# Shaping an antibody interface for a PadR-like regulator

How can one binder satisfy a surface that mixes acidic, basic and hydrophobic side chains across helices and loops? Covering nonpolar atoms is generally favorable, but burying a charge without a partner is costly. The target posing this problem is a PadR-like family transcriptional regulator from Deinococcus, possibly a single domain of it, and the binder is an antibody Fv. All structures and outcomes here are predicted, and none is measured.

Target: MPPRMTPQTIAVLLALAQDFDHDHYGFDLLRQTGLQSGTVYPALIRLETHGLVRHFWEEIDPTQAGRPRRRLYRLTASGIELARQLQGRQTGQGVGALA

Starting Fv: VH: EVQLVQSGAEVKKPGASVKVSCKASGYTFTVSSIYWVRQAPGQGLEWIGEIVILTGRTNFNEKFKSRATLTVDTSTSTAYLELSSLRSEDTAVYYCARGLKSSYWGQGTLVTVSS VL: DIQMTQSPSSLSASVGDRVTITCKASQNIDDYLAWFQQKPGKAPKGLIYSASSLQSGVPSRFSGSGSGTDFTLTISSLQPEDFATYYCQQYKSPPFTFGQGTKVEIK

A model of the two together, with the target as the first chain:
Amino acid sequence: MPPRMTPQTIAVLLALAQDFDHDHYGFDLLRQTGLQSGTVYPALIRLETHGLVRHFWEEIDPTQAGRPRRRLYRLTASGIELARQLQGRQTGQGVGALA
Amino acid sequence: EVQLVQSGAEVKKPGASVKVSCKASGYTFTVSSIYWVRQAPGQGLEWIGEIVILTGRTNFNEKFKSRATLTVDTSTSTAYLELSSLRSEDTAVYYCARGLKSSYWGQGTLVTVSS
Amino acid sequence: DIQMTQSPSSLSASVGDRVTITCKASQNIDDYLAWFQQKPGKAPKGLIYSASSLQSGVPSRFSGSGSGTDFTLTISSLQPEDFATYYCQQYKSPPFTFGQGTKVEIK
């Protein structure tokens, strides 16, 4: 069953779907959507809880890189399918039209 | 698939304004940003600014901030760059591109500013 | 503003050569670096994002490396269709500045 989703959660899902084969940092999603972190990160948690998104850590050694690992996000197969359904219904309209 | 189609070439006099359109198709317009970039004849690429479509937030290269306006019409999936107080050095090809990774570009719009 | 400096400004090479272009940022940009190819009269085309990730459909002879301030685009075996001008762009913080470009000419 598709989860009930706010317009902002749908926007985050669709932002991930635009390059679904890429790993996304949360920062990329903030830039892409223009939404605040207090909106984007709860949306990612909701999407992950519903099995639509997975997170994992960057494959670096923090000591060698001189920085902490960043959290990456990717759509699951279910997330990709839902995004395609939503895009098909939108036909060139964005998530803003839904809001 | 993904396309950004820009309005046609323009010829303007110094002091005038120009408005270039960029119609997007093949993706969800509102969950993206649009970059505007220009290229004077024989010169490199110069980033003008961006509009983040969902929120309407803009960022500009300071060089253009006082003269450039970025807008969108979500009902037509079209972005606009308006540049005012044109000078001869504004003669360039103006491009729109889908932001962040800049993977998709419009075909360019030549704007010529001459007396 | 973050300044992006490319070198060389131009080069000539033969088909089959290994070509290396560098891009230096005036401050740390992590891996927020993209590379573009532009042929005369055409819009730029994205090649590389996140310093080293290939855009879809870009031939594997193109590769990117670097992090922080020093970045490299490599073409392992230059082909006739690779003569073009190449640009780097940082997208860490606005304004998202470009390097001045490197023109690659085929001998």

Numbering runs sequentially along each chain, and binder residues are marked VH or VL. Each round modifies the current lead, the best design so far, and is compared with it.

## CDR-H1 and the CDR3 loops

Problem 1. Would VH Tyr27 to Gln with VH Ser33 to Asn disrupt binding?

Solution. Yes, severely, by prediction. The original CDR-H1 side chains only graze target Gln18 and Gln32, respectively, and the variant cannot be placed reliably. Such light contacts do not explain the loss, and the starting design remains the lead.

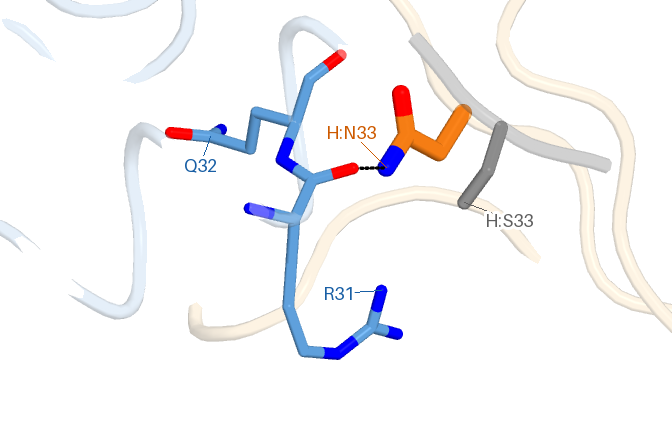
VH Ser33 to Asn near target Arg31 and Gln32, with the old side chain gray, the new one orange and target residues blue. These views use one predicted model apiece and draw its polar contacts as dashes; only those that persist from model to model count as bonds in the text.

Problem 2. Does VH Tyr27 to Asp leave binding intact?

Solution. No, predicted binding is greatly impaired, and no dependable pose emerges. Since Tyr hardly meets target Gln18, its ring may matter more for supporting CDR-H1, a job ill suited to a small, charged side chain.

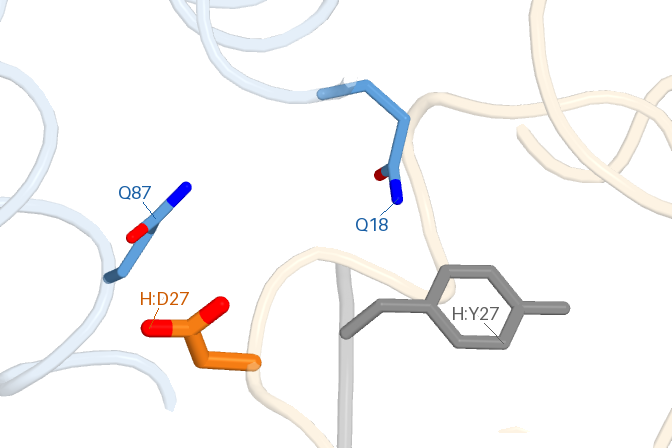
VH Tyr27 to Asp, with target Gln18 and Gln87.

Problem 3. Does VL Lys92 to Tyr do anything to binding at all?

Solution. Yes, it weakens predicted binding. This CDR-L3 lysine brushes target Phe27. A ring might seem a natural partner, but the variant's placement is uncertain, leaving the loss unexplained.

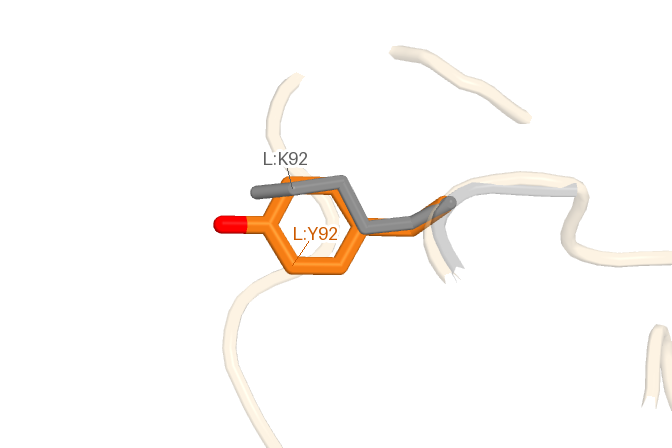
VL Lys92 to Tyr, laid onto the earlier pose, with no target residue close enough to draw.

Problem 4. Would VH Thr28 to Asn with VH Lys101 to Ser disrupt binding?

Solution. Yes, a large loss is predicted. VH Thr28 skims target Leu14, Gln18 and Gln87, while VH Lys101, in CDR-H3, skims target His22 and His24. Without a trustworthy new pose, neither substitution can be singled out.

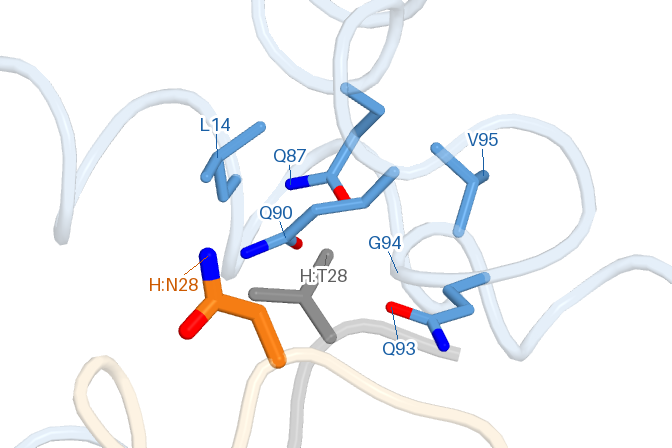
VH Thr28 to Asn, with target Leu14, Gln87 and Gln90.

## CDR-H2 and other contact points

Problem 5. Does VH Thr55 to Val with VL Tyr49 to Phe leave binding intact?

Solution. Yes, and predicted binding improves, so both enter the current lead. Val rests on target Gly34 as Thr did, while the framework Phe packs against target His22 where Tyr formed a hydrogen bond. Each substitution removes a hydroxyl, which may make these loop contacts cheaper to bury. VH Tyr27 also settles against target Gln18, which loses its hydrogen bond to the VH Val31 backbone.

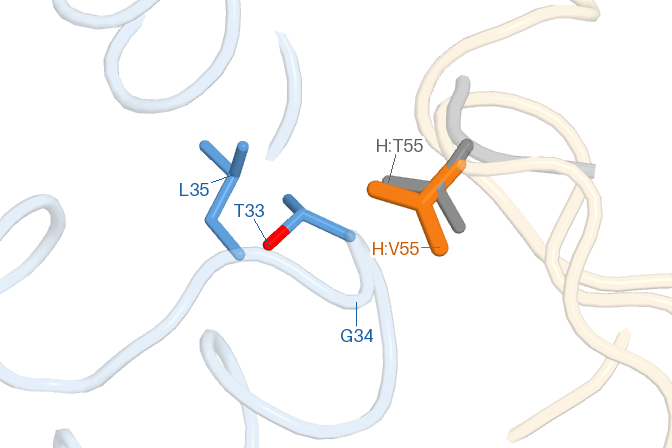
VH Thr55 to Val, with target Thr33, Gly34 and Leu35.

Problem 6. Does VH Leu54 to Ala with VH Leu100 to Met do anything to binding?

Solution. Yes, it sharply weakens predicted binding. VH Leu54 covers target Thr33 and Leu35, and VH Leu100 lies against target Asp28. The variant finds no convincing pose. Ala offers less hydrophobic surface and Met is more flexible, so either could contribute.

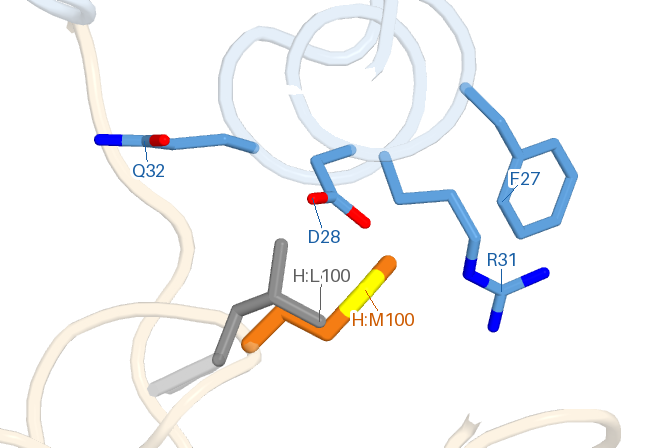
VH Leu100 to Met, with target Phe27, Asp28, Arg31 and Gln32.

Problem 7. Would VH Val55 to Thr with VH Lys101 to Ser disrupt binding?

Solution. Yes, predicted binding falls steeply and the pose becomes unreliable. In the lead, Val sits on target Gly34 and Lys grazes target Asp23 and His24. The starting design accommodates Thr, whereas Ser also appears in round 4, so suspicion falls on Ser without proof.

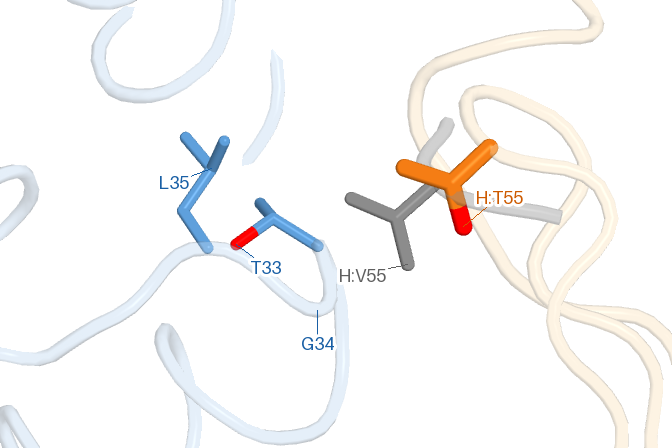
VH Val55 to Thr, laid onto the earlier pose, with target Thr33, Gly34 and Leu35.

Problem 8. Does VH Val31 to Ala with VL Tyr91 to Met leave binding intact?

Solution. No, it is predicted to suffer badly. Val nestles among target Ala11, Leu14, Ala15 and Gln18, but Ala packs against Leu14 alone, and its backbone hydrogen bond shifts from target Gln32 to Gln18. VL Met91 preserves the backbone bond to target Arg31. An underfilled helical patch is the likelier cause, though losing the Tyr ring may also count.

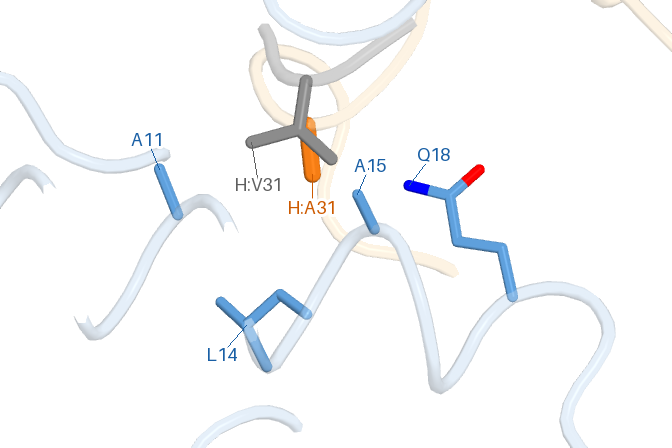
VH Val31 to Ala, with target Ala11, Leu14, Ala15 and Gln18.

Problem 9. Does VH Val52 to Ile with VL Phe49 to Tyr do anything to binding?

Solution. Not really: the prediction is neutral, and the lead stands. The longer Ile turns a glancing contact into packing on target Thr33, Tyr still leans on target His22, and VL Ser56 gains a hydrogen bond to target Asp21. Both substitutions may be harmless, or their effects may cancel.

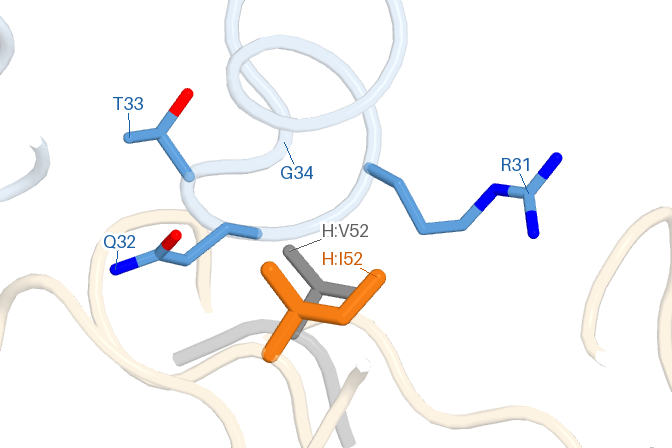
VH Val52 to Ile, with target Arg31, Gln32, Thr33 and Gly34.

## The VL face

Problem 10. Would VL Asp31 to Val disrupt binding?

Solution. No, it enhances predicted binding and joins the current lead. This CDR-L1 Asp forms a salt bridge with target Arg70, but in the starting design it also lies near the like-charged target Glu58. Val packs against target Tyr25 and Arg67, while VL Asp30 takes over the bridge. The binder apparently gains nonpolar contact without sacrificing charge pairing. VH Lys101 also meets target Asp28, and VL Ser56 bonds to target Asp21.

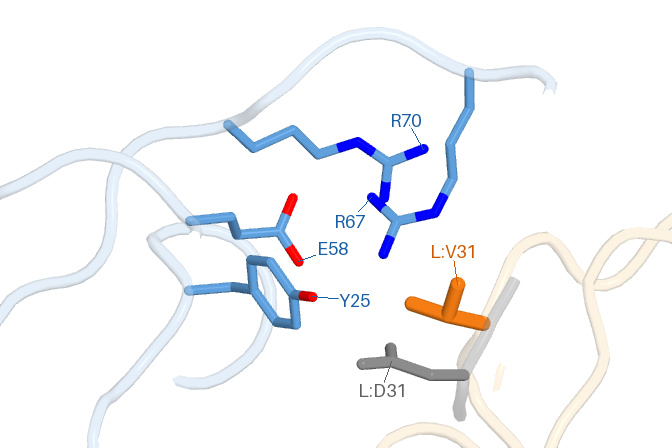
VL Asp31 to Val, with target Tyr25, Glu58, Arg67 and Arg70.

Problem 11. Does VL Phe96 to Tyr leave binding intact?

Solution. Yes, predicted binding is essentially untouched, and the lead keeps Phe. Tyr in CDR-L3 only brushes target Arg31, where Phe packs, and VH Glu50 loses its salt bridge to that arginine. The contacts do not explain why this costs so little.

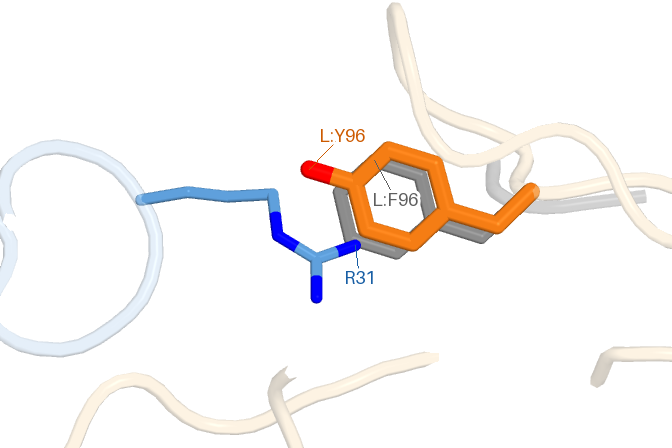
VL Phe96 to Tyr, with target Arg31.

Problem 12. Does VL Tyr32 to Leu with VL Phe49 to Gly do anything to binding?

Solution. Yes, it weakens binding in the model. Leu maintains contact with target Phe27, but Gly has no side chain to offer target His22. VH Lys101 also stops packing on target Asp28, and VL Lys92 on target Phe27. Removing two rings probably leaves this face poorly filled.

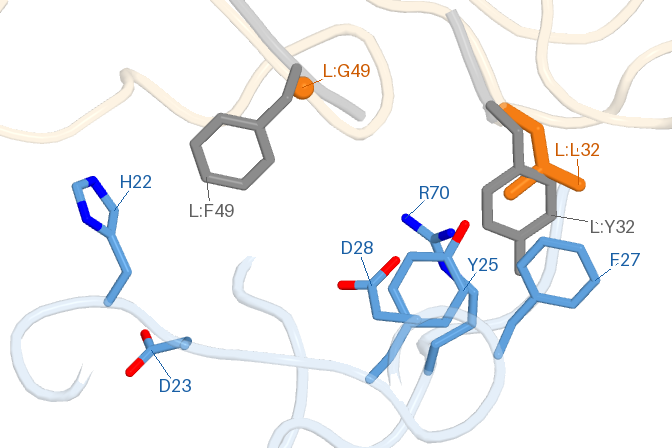
VL Tyr32 to Leu and VL Phe49 to Gly, with target His22, Tyr25 and Phe27.

## The VH loops around target Gln18

Problem 13. Would VH Arg98 to Asn with VL Lys92 to Ile disrupt binding?

Solution. Yes, heavy disruption is predicted. The CDR-H3 Arg hydrogen-bonds to target Gln18 and pairs with target Asp19, whereas the shorter, neutral Asn makes no lasting contact. Ile still meets target Phe27, which points toward the lost Arg as the cause. The pose shifts, and CDR-H1 trades contacts at target Ala15 and Gln18 for bonds to target Gln32.

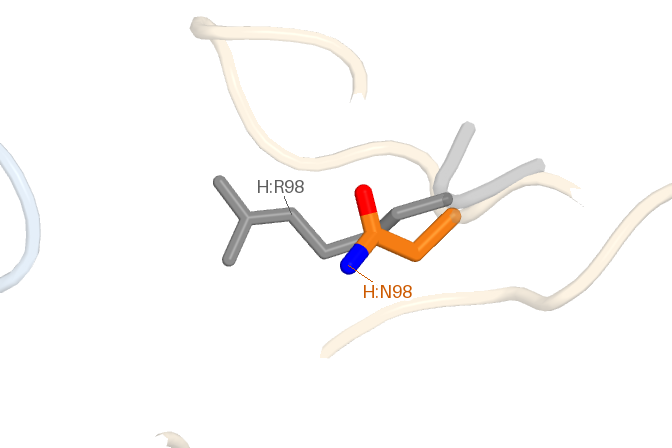
VH Arg98 to Asn, with the old binder laid onto the new pose and no target residue close enough to draw.

Problem 14. Does VH Tyr27 to Phe with VH Lys101 to Leu leave binding intact?

Solution. Yes, and predicted binding improves, making this the current lead. Phe preserves the ring against target Gln18. Leu gives up a salt bridge to target Asp28 but packs across target Asp19, His24 and Asp28. Broader coverage may outweigh the charge pair, although neither substitution is tested alone. VH Leu100 also gains contact with target Gln32, while VH Val31 loses target Ala15.

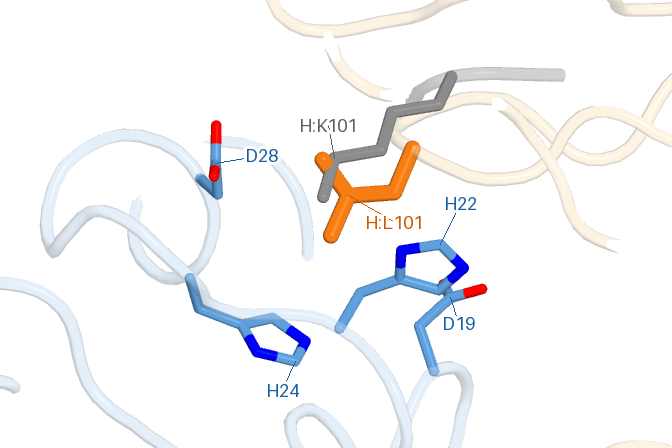
VH Lys101 to Leu, with target Asp19, His22, His24 and Asp28.

Problem 15. Does VH Phe27 to Asn with VH Leu54 to Ile do anything to binding?

Solution. Yes, it greatly weakens predicted binding. Asn leaves target Gln18 and merely grazes target Gln87 and Thr91. Ile meets target Pro7 in place of Ala11, Thr33 and Leu35. The pose moves, and CDR-H1 loses hydrogen bonds. Ring loss echoes rounds 1 and 2, but the different branching of Ile may contribute.

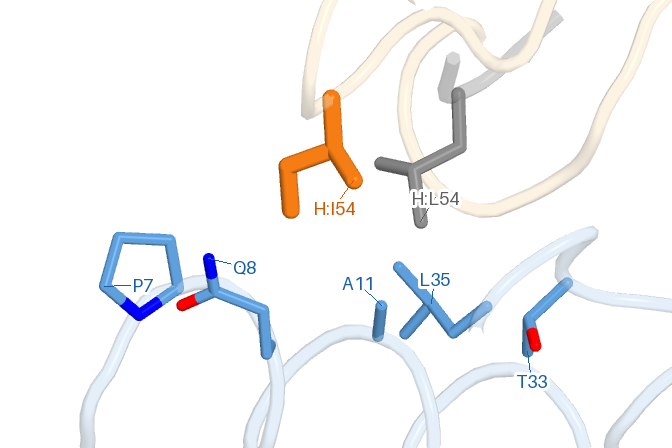
VH Leu54 to Ile, with target Pro7, Ala11, Thr33 and Leu35.

## Target Arg31 and the interface rim

Problem 16. Would VH Glu50 to Asp with VL Ser56 to Lys disrupt binding?

Solution. Yes, predicted binding drops. The shorter Asp in CDR-H2 loses the salt bridge to target Arg31. Lys in CDR-L2 trades a hydrogen bond to target Asp21 for packing on target Phe20 and Asp21 and bonds to the target backbone at Ala17 and Gln18. The pose shifts, pulling VH Phe27 and VH Thr28 off target Gln18. Since round 11 loses the same bridge harmlessly, this displacement may matter more.

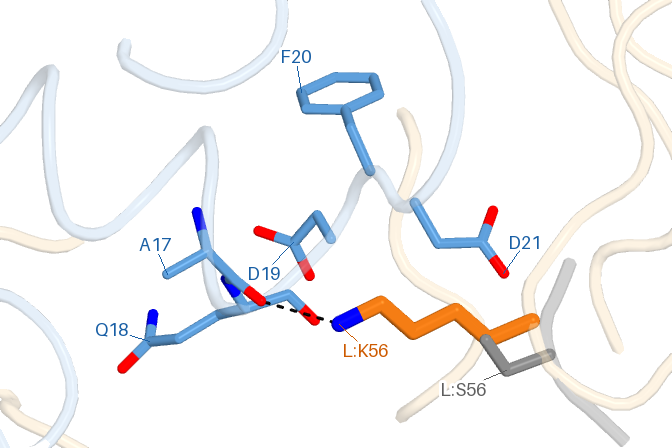
VL Ser56 to Lys, with the old binder laid onto the new pose beside target Ala17, Gln18, Phe20 and Asp21.

Problem 17. Does VL Tyr91 to Phe with VL Phe96 to Val leave binding intact?

Solution. No, a large impairment is predicted, with no credible pose. VL Tyr91 lightly touches target Phe27, Asp28 and Arg31, and VL Phe96 packs against that arginine. Val may be too small to replace the ring, but the missing Tyr hydroxyl could also matter.

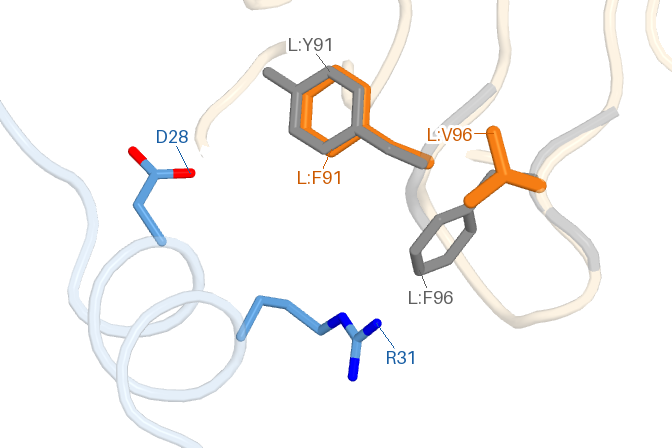
VL Tyr91 to Phe and VL Phe96 to Val, laid onto the earlier pose, with target Asp28 and Arg31.

## The assembled interface

The best design comes from round 14 and carries VH Phe27, VH Val55, VH Leu101, VL Val31 and VL Phe49. It is predicted to bind far better than the starting Fv, with a confidently modelled interface.

Final Fv: VH: EVQLVQSGAEVKKPGASVKVSCKASGFTFTVSSIYWVRQAPGQGLEWIGEIVILVGRTNFNEKFKSRATLTVDTSTSTAYLELSSLRSEDTAVYYCARGLLSSYWGQGTLVTVSS VL: DIQMTQSPSSLSASVGDRVTITCKASQNIDVYLAWFQQKPGKAPKGLIFSASSLQSGVPSRFSGSGSGTDFTLTISSLQPEDFATYYCQQYKSPPFTFGQGTKVEIK

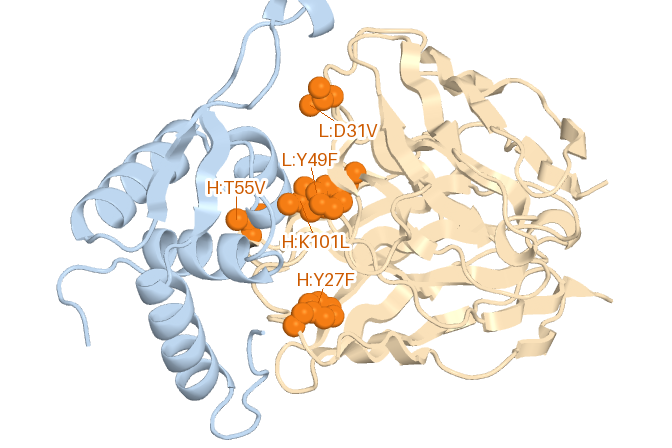
The final complex, with the target pale blue, the binder pale orange and side chains that differ from the start as orange spheres.

## What this target wants

The predictions favor well-fitted nonpolar side chains: VH Val31 on the target's Ala11 and Leu14, VH Leu54 and VH Val55 along target Thr33 to Leu35, VH Leu100 and VH Leu101 over target Asp28, and VL Val31 on target Tyr25. They favor rings at VH 27, VL 32, VL 49 and VL 96, facing target Gln18, Phe27, His22 and Arg31, respectively.

Charge appears useful where it reaches a partner: VH Arg98 with target Asp19, VL Asp30 with target Arg70 and, less certainly, VH Glu50 with target Arg31. CDR-H1 adds hydrogen bonds around target Gln18.

The predictions argue against small polar residues at VH 27, Ser at VH 101, Tyr at VL 92, and shrinking the side chains that pack or pair with the target. Most of these lessons come from paired substitutions, so advice on any one position is an inference.